# Refining a Two-Helix Grip on Acetate Kinase

The target was acetate kinase from a gammaproteobacterium, possibly a single domain of it, and the binder was a 63-residue miniprotein. Structures and outcomes alike were computed: each verdict rests on how an interface looked in a predicted structure, and nothing was measured.

Target sequence: MKLTTRQKHEMGVKMISGYLGQREINHTVVDKDPNIDIHLPDHNKSIKVICNHSRSPSVKVGKDFEPLEGVLYLVVAPTDKNNLGFTCRGGERDEIEQSLISFMTPGAPKNIDVKSLPGINIDRHVQNR

Starting design: SNEEYRLIMEIFEALAKVRYTEKVEELFSEAIDLMYELSYLEFEDEEEFIERLKKLLEEVRSQ

The two are predicted to dock like this:
């Protein structure tokens, strides 16, 4: 039986939490905020996990999506494999904003152009452990 | 079904509690592969897939 979109998202969040825990990075998984999934209290930063459930080079994020300051966006995709933290693509507000694709149709969801995002090294974003 | 999801969640939770080693990195990579196999339903035999998940969880817990 199929996994729900919510379950797929939760697996992606748990994967990132596993990575952080293995590196002893203090964090909290956030359940009740649609804008973030993980809070890093030691760095005053947050992470939003975006799970790419297709093999498309872009991922839908919704019509009202606007990247927030202080949030690291991590795109988890099936083609991102191996070497923890180096297989995810992502960025902070400015990188995400530059990678957004908006369609002319009103109400159409925005897309992130995943191939335009760099591979992310989470350690560089949380160096003040 | 829900067992595969639960096992994936347990595997990543267990991986969060072990110290980095080259073996642990290999187990993490395998967990990612299984997560995507589940997400895209790329396995042919559900019971065999569950046994692969259980074996991986046991390996992680032995680290």
């Amino acid at each position: 039986m199929k996994l729900t979109t919510r379950q797929k998202h939760e697996m992606g969040v748990k994967m990132i939490s596993g990575y952080l825990g293995q590196r002893e990075i203090n964090h909290t998984v956030v359940d009740k905020d649609p804008n973030i999934d993980i809070h890093l209290p030691d760095h005053n930063k947050s992470i939003k996990v975006i799970c790419n459930h297709s093999r498309s080079p872009s991922v839908k994020v919704g019509k009202d999506f606007e990247p927030l300051e202080g949030v690291l966006y991590l795109v988890v995709a099936p083609t991102d494999k191996n070497n923890l933290g180096f297989t995810c693509r992502g960025g902070e507000r400015d990188e995400i904003e530059q990678s957004l694709i908006s369609f002319m149709t009103p109400g159409a969801p925005k897309n992130i152009d995943v191939k335009s995002l760099p591979g992310i090294n989470i350690d560089r974003h949380v160096q003040n452990r | 079904s829900n067992e595969e999801y639960r096992l994936i969640m347990e595997i990543f939770e267990a991986l969060a509690k072990v110290r980095y080693t080259e073996k642990v990195e290999e187990l993490f990579s395998e967990a990612i592969d299984l997560m995507y196999e589940l997400s895209y339903l790329e396995f042919e035999d559900e019971e065999e897939f569950i046994e692969r998940l259980k074996k991986l969880l046991e390996e992680v817990r032995s680290q």

The starting design laid two helices against the target. On helix 1, Tyr5, Ile8, Met9 and Phe12 ran along a target helix, meeting its Gln7, Glu10, Met11, Lys14 and Met15. On helix 2, Phe28, Ile32, Met35 and Leu38 covered the target's Met11, Met15 and nearby residues, while Tyr36 lay against the strand residues Val76, Ala77 and Pro78. The contact surface was thus mostly greasy, with polar groups around it. In each trial below, one or two residues were replaced in the working design, meaning the best design so far.

## Phenylalanine in place of Leu38

Leu38, on helix 2, rested on the target's Leu3 and Met11. The replacement exchanged a branched aliphatic side chain for a larger, flat aromatic one.

In the model, recognition of the target was poorer in the Phe38 mutant, so the starting design remained the working design. Phe38 still touched both Leu3 and Met11. Elsewhere, Tyr36 lost its hydrogen bond to the backbone of the target's Ala77, and Glu42 lost its salt bridge with the target's Arg55. The extra bulk may have been paid for at those more distant contacts.

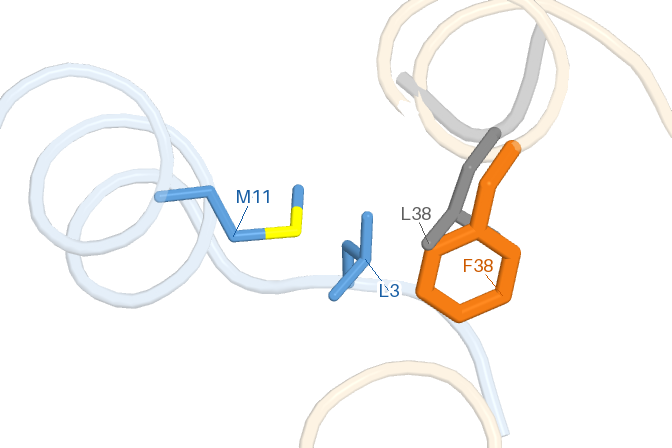
Phenylalanine in place of Leu38, beside the target's Leu3 and Met11; the old side chain is gray, the new one orange and the target's residues blue. Throughout, dashed lines are the polar contacts of just the one model drawn; a bond that most other predictions lack is treated as absent in the text.

## Leucine in place of Tyr20, with alanine in place of Met35

Tyr20, in the loop between the helices, made only a marginal approach to the target's Gln22. Met35, on helix 2, sat against the target's Met11.

The predicted affinity of this double mutant, set against the working design, came out behind, and neither replacement was kept. Leu20 gained contact with the target's Gln22 and Arg23, and Ala35 still reached Met11, but Tyr5 and Leu38 both lost their hold on Met11. Shortening Met35 probably thinned the greasy cover there, although the two replacements were never tested apart.

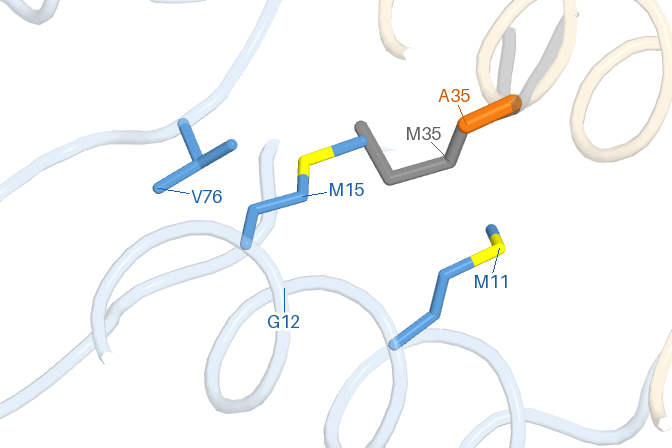
Alanine in place of Met35, near the target's Met11, Gly12, Met15 and Val76.

## Glutamine in place of Met9

Met9, on helix 1, lay across the target's Glu10, Met11 and Lys14. Glutamine is similar in length but polar.

Scoring this replacement suggested poorer binding to the target, and Met9 stayed. Gln9 kept no more than a faint contact with Lys14. The neighboring Glu13 formed a new salt bridge with that same lysine, yet this did not make up the difference. The likely reason is that a polar side chain gains less than methionine from lying against a largely greasy surface.

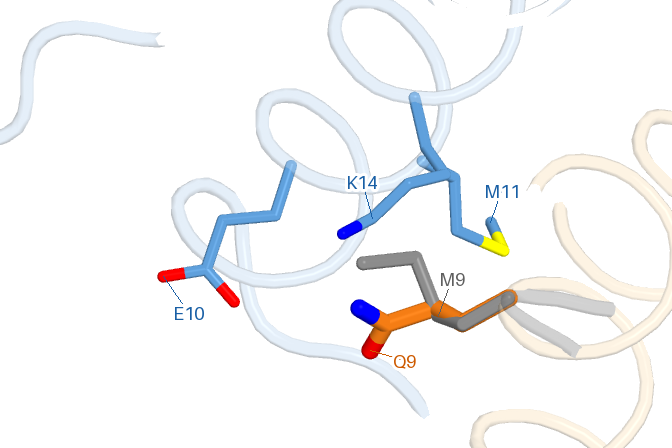
Glutamine in place of Met9, near the target's Glu10, Met11 and Lys14.

## Phenylalanine in place of Leu15, with histidine in place of Tyr20

Leu15, near the end of helix 1, touched the target only through a hydrogen bond from its backbone to Gln22. Tyr20, in the loop, still made just its marginal approach to the same residue.

The predicted effect of the pair on binding was favorable, and this mutant became the new working design. Phe15 now lay against the target's Gly18. His20 contacted Gln22 and Arg23, with a hydrogen bond to Arg23 and another, backbone to backbone, with Gln22. Phe28 also reached the target's Phe86. A plausible reading is that an aromatic ring suits the open surface at a glycine while histidine suits the polar residues beside it, but the credit belongs to the pair.

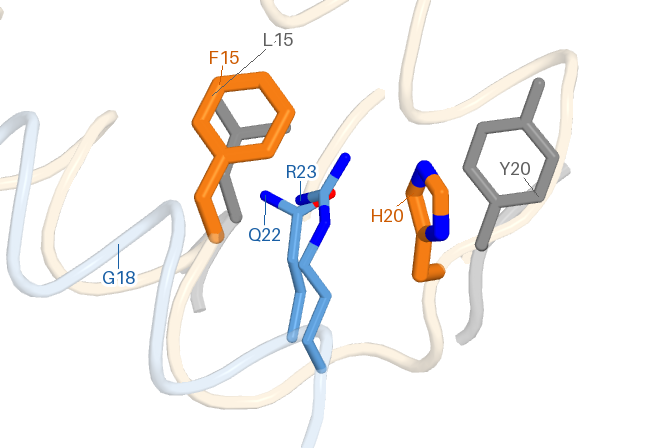
Phenylalanine in place of Leu15 and histidine in place of Tyr20, near the target's Gly18, Gln22 and Arg23.

## Glutamate in place of Phe12, with isoleucine in place of Phe15

Phe12, in the middle of helix 1, covered the target's Lys14 and Met15. Phe15, newly installed, sat on Gly18.

According to the prediction, this double mutant bound the target far worse than the working design, which stood unchanged. The model no longer settled on a trustworthy placement of the binder, so there are no new contacts to interpret. Putting a charged side chain where an aromatic one had met Met15 is a likely contributor, but the share owed to Ile15 is unknown.

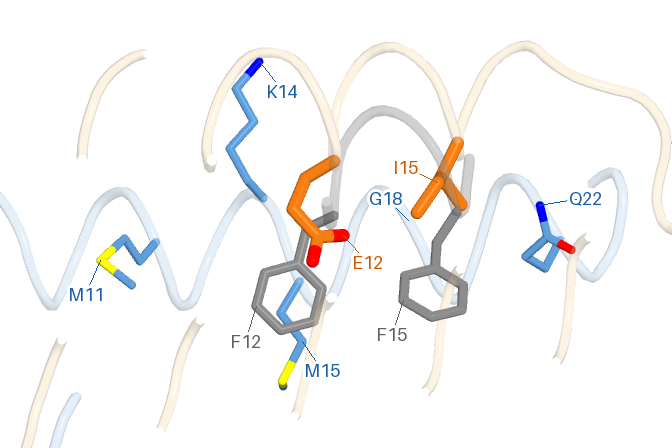
Glutamate in place of Phe12 and isoleucine in place of Phe15, near the target's Met11, Lys14, Met15, Gly18 and Gln22.

## Threonine in place of Ile8, with tyrosine in place of Phe12

Ile8, on helix 1, pressed against the target's Met11. Phe12 again covered Lys14 and Met15. Each replacement kept roughly the original size and added a hydroxyl group.

In the prediction, recognition of the target was much poorer in this mutant, and the working design was retained. Both new residues touched the same target residues as before, while Tyr36 lost its contact and hydrogen bond at Ala77. Those changes hardly account for so large a drop. Hydroxyl groups placed against greasy methionines may be part of the cost, with no way to divide it between the two positions.

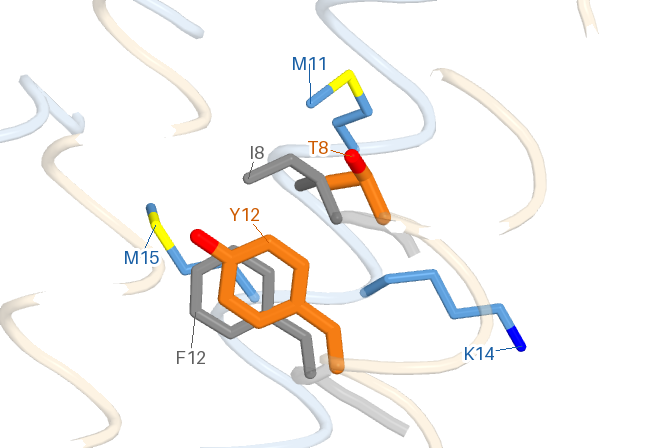
Threonine in place of Ile8 and tyrosine in place of Phe12, near the target's Met11, Lys14 and Met15.

## Valine in place of Ile8, with tryptophan in place of Phe12

The same two positions were changed again, this time with side chains that stayed largely greasy. Ile8 still met the target's Met11, and Phe12 still met Lys14 and Met15.

The predicted affinity of this mutant, set against the working design, came out about even, so the pair was not carried forward. Val8 and Trp12 preserved all of the original contacts at their positions, and Glu13 picked up a salt bridge with the target's Lys14. The surface here seems to accept some change of size as long as the side chains remain mostly nonpolar.

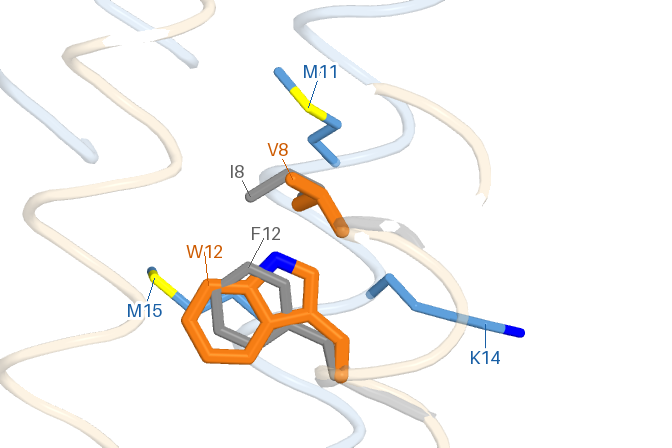
Valine in place of Ile8 and tryptophan in place of Phe12, near the target's Met11, Lys14 and Met15.

## Aspartate in place of Glu42

Glu42, in the loop after helix 2, held a salt bridge with the target's Arg55. Aspartate carries the same charge on a shorter side chain.

Scoring this replacement suggested essentially unchanged binding to the target, and Glu42 was left in place. Asp42 had no lasting contact with the target, and Tyr40 lost its touch on Arg55 and Pro78. The shorter side chain probably could not reach the arginine, and the salt bridge appears to have contributed little to the prediction.

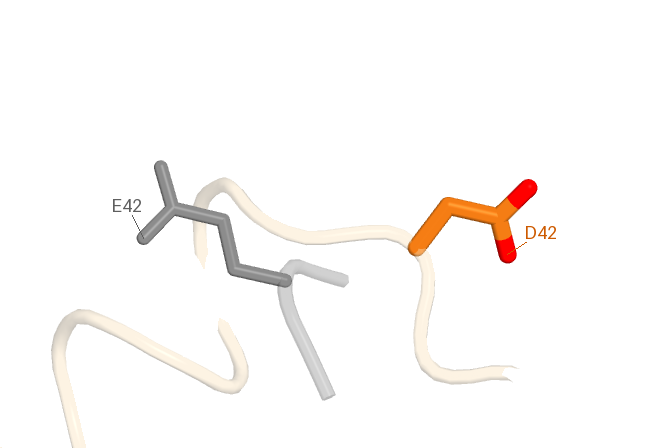
Aspartate in place of Glu42, with the old binder laid onto the new pose; no target residue is close enough to be drawn.

## Isoleucine in place of Val18

Val18, in the loop after helix 1, only grazed the target's Gly21 and Gln22. Isoleucine is slightly larger and equally greasy.

The predicted effect on binding was close to neutral, and Val18 stayed. Ile18 grazed the same two residues and gained no firmer hold. A small change in size at the rim of the interface would be expected to matter little.

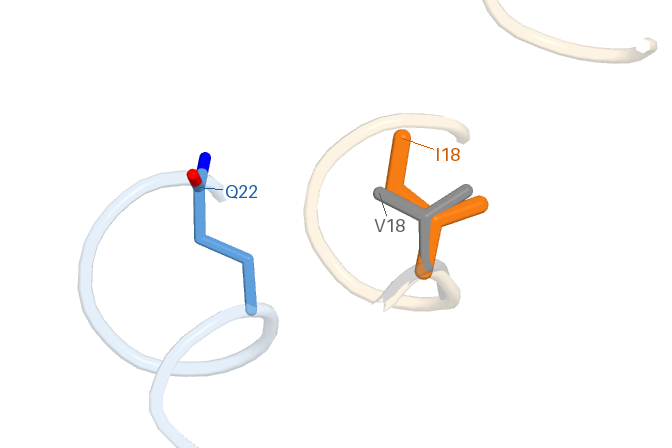
Isoleucine in place of Val18, near the target's Gln22.

## Valine in place of Ile32

Ile32, on helix 2, sat against the target's Met15 and Phe86. Valine is smaller but has a similar branched, greasy character.

According to the prediction, the Val32 mutant bound the target better than the previous best, and it became the working design. Val32 kept Met15 and Phe86 and added Gly85. Around it, Phe28 reached the target's Leu84, and Ser29 formed a hydrogen bond to the backbone of Asn83, while Tyr36 gave up its contacts with Ala77. The smaller side chain may have let helix 2 settle closer to this loop.

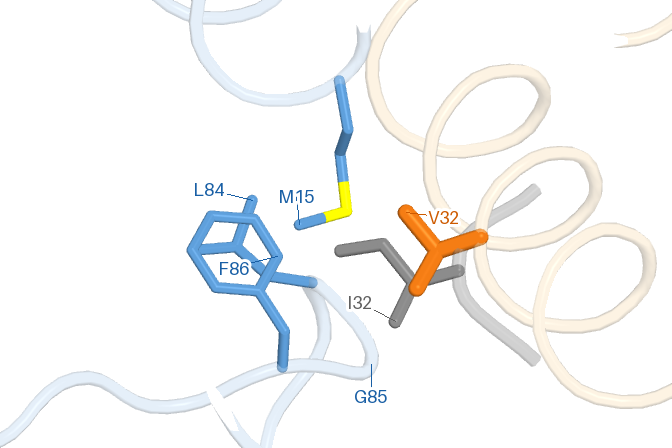
Valine in place of Ile32, near the target's Met15, Leu84, Gly85 and Phe86.

## Serine in place of Asp33, with asparagine in place of Tyr36

Asp33, on helix 2, had no lasting contact with the target. Tyr36, farther along the helix, lay against the target's His53 and Pro78.

In the model, recognition of the target was poorer in this double mutant, and the working design did not change. Ser33 barely brushed Leu84, and Asn36 kept Pro78 but lost His53. The Ser29 hydrogen bond to Asn83 also disappeared. The loss of tyrosine's broad ring is a reasonable suspect, though this trial alone cannot separate the two replacements.

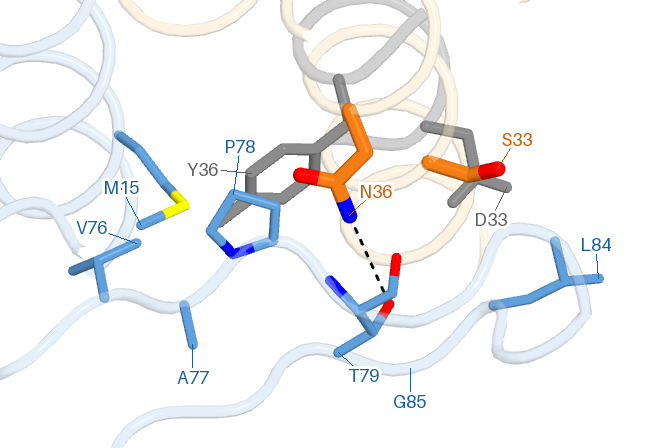
Serine in place of Asp33 and asparagine in place of Tyr36, near the target's Met15, Val76, Ala77, Pro78, Thr79, Leu84 and Gly85.

## Lysine in place of Ser29

Ser29, on helix 2, used its side chain to hydrogen bond to the backbone of the target's Asn83. Lysine is much longer and positively charged.

The predicted affinity of the Lys29 mutant, set against the working design, came out behind, and Ser29 was retained. Lys29 made no lasting contact, and Val32 lost its touch on Gly85. Tyr36 recovered its contacts with Ala77, without restoring the balance. A long, charged side chain probably could not replace the small serine's hydrogen bond.

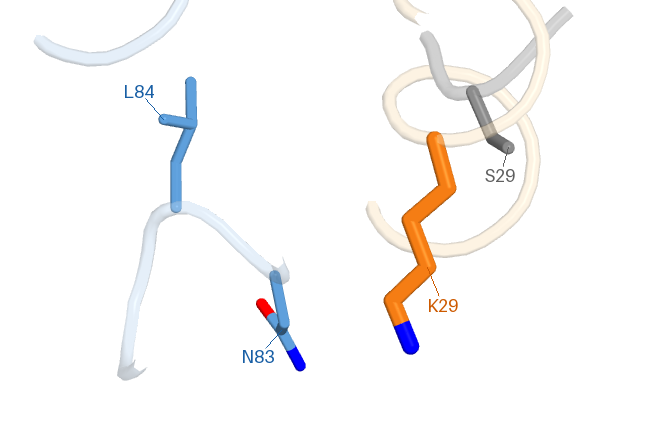
Lysine in place of Ser29, near the target's Asn83 and Leu84.

## Isoleucine in place of Ser39

Ser39, near the end of helix 2, lightly touched the target's Leu3, Lys8, Met11 and His53. Isoleucine offered a larger, greasy surface.

Scoring this replacement suggested little change in binding to the target, and it was not adopted. Ile39 made firmer contact with Lys8, Met11 and His53, but Tyr40 lost its own contact with His53. Gains and losses may simply have offset each other.

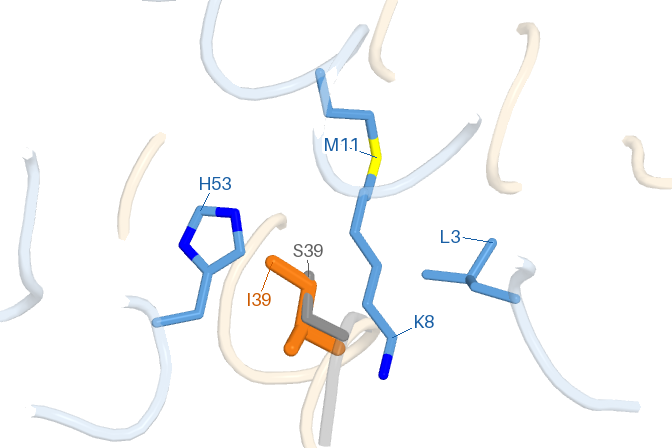
Isoleucine in place of Ser39, near the target's Leu3, Lys8, Met11 and His53.

## Phenylalanine in place of Leu38, in the current working design

This replacement was tried earlier, in the starting design. Leu38 now rested on the target's Leu3 alone.

The predicted effect on binding was roughly neutral this time, and Leu38 stayed. Phe38 touched Met11 as well as Leu3. The different verdict suggests that the cost of the larger ring depended on its surroundings, although the contacts do not show exactly how.

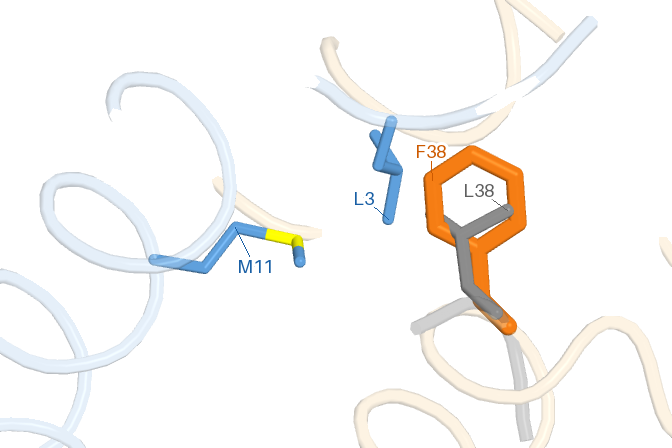
Phenylalanine in place of Leu38 in the later working design, near the target's Leu3 and Met11.

## Glutamine in place of Asn2, with phenylalanine in place of Leu38

Asn2, at the start of helix 1, just grazed the target's Met1. Leu38 again sat on Leu3.

According to the prediction, this double mutant bound the target worse than the working design, which was kept. Gln2 gained a hydrogen bond to the target's Gln7, and Phe38 touched Leu3 and Met11. Since Phe38 alone had come out about even in this same background, suspicion falls on Gln2 or on the combination. The contacts offer no explanation.

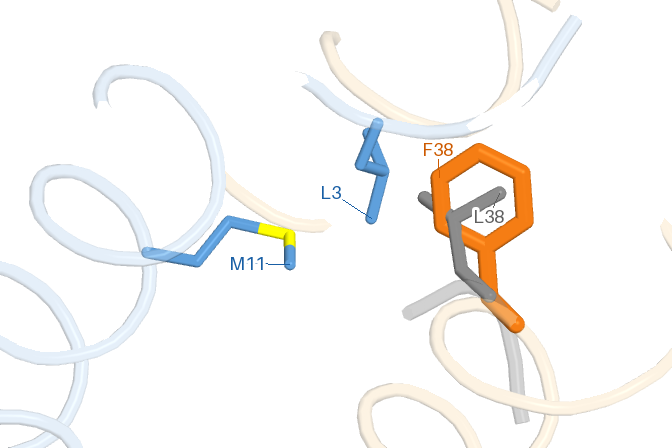
Phenylalanine in place of Leu38, from the mutant that also carried Gln2, near the target's Leu3 and Met11.

## Arginine in place of Ser1, with alanine in place of Val18

Ser1, at the very start of the binder, lay against the target's Met1. Val18 still grazed Gly21 and Gln22.

In the prediction, recognition of the target was poorer in this mutant, and neither replacement was kept. Arg1 had no lasting contact, and Ala18 only grazed Gln22. Both ends of helix 1 therefore lost a little contact, which may be the reason, but the two effects cannot be told apart.

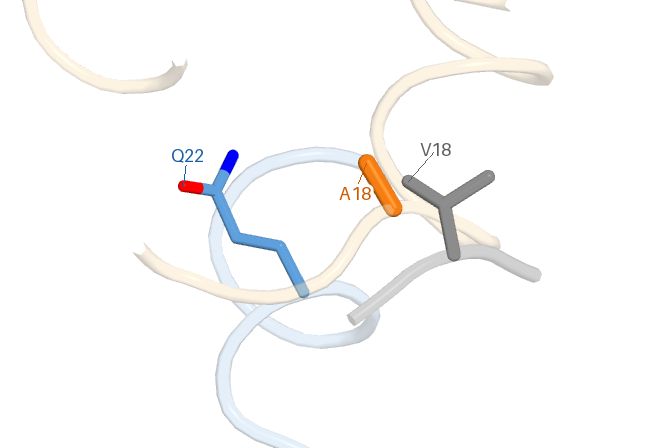
Alanine in place of Val18, near the target's Gln22.

## Asparagine in place of Tyr36

Here the Tyr36 replacement was made without any change at Asp33. Tyr36 lay against the target's His53 and Pro78, as before.

The predicted affinity of the Asn36 mutant, set against the working design, came out behind, so Tyr36 stayed. Asn36 kept only Pro78. The contacts of Phe28 with Leu84 and of Val32 with Gly85 were lost, as was the Ser29 hydrogen bond. This trial showed that losing the tyrosine was enough to weaken the prediction, probably because the small, polar asparagine covers less surface.

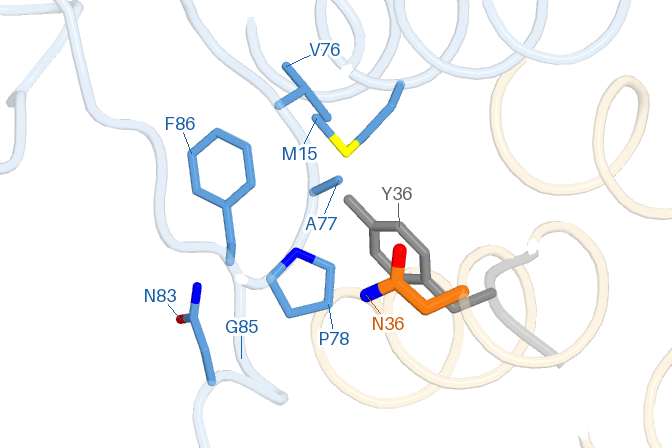
Asparagine in place of Tyr36, near the target's Met15, Val76, Ala77, Pro78, Asn83, Gly85 and Phe86.

## The final design

The best design overall was the one carrying Phe15, His20 and Val32. It was predicted to bind far better than the starting design, through a confidently modelled interface.

Final design: SNEEYRLIMEIFEAFAKVRHTEKVEELFSEAVDLMYELSYLEFEDEEEFIERLKKLLEEVRSQ

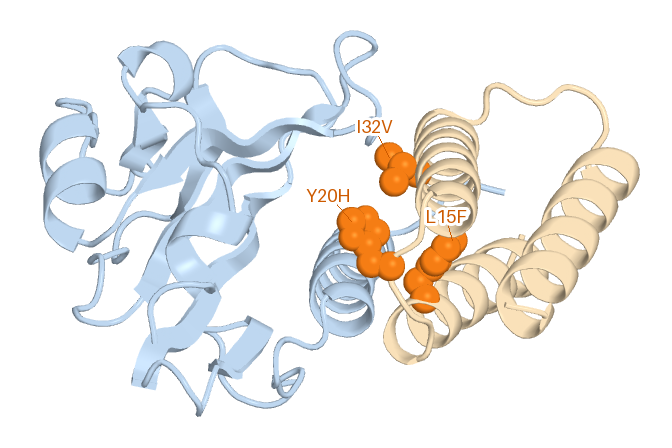
The whole final complex, with the target pale blue, the binder pale orange and the side chains that differ from the start shown as orange spheres.

## What this target wants from a binder

The predictions favor a greasy core laid over the target's Met11 and Met15. On helix 1, position 9 wanted methionine rather than glutamine. Positions 8 and 12 appeared to want nonpolar side chains, with an aromatic at 12: valine with tryptophan held even, while threonine with tyrosine fell far behind. These two were always changed in company, so their separate weights remain uncertain.

Around the turn, phenylalanine at 15 and histidine at 20 worked as a pair against the target's Gly18, Gln22 and Arg23. On helix 2, valine at 32 was favored over isoleucine, small serine at 29 over lysine, and the broad ring of tyrosine at 36 over asparagine. Alanine at 35 appeared only in a losing pair, so keeping methionine there is the cautious choice.

Other positions were more forgiving. Isoleucine at 18 or 39 and aspartate at 42 changed little, and phenylalanine at 38 cost something in one background but not in another. The main things to avoid are polar or charged side chains over the methionines and long ones where a small residue already bonds to the target's backbone. A new contact is no guarantee either: several mutants gained one and were still predicted to bind worse.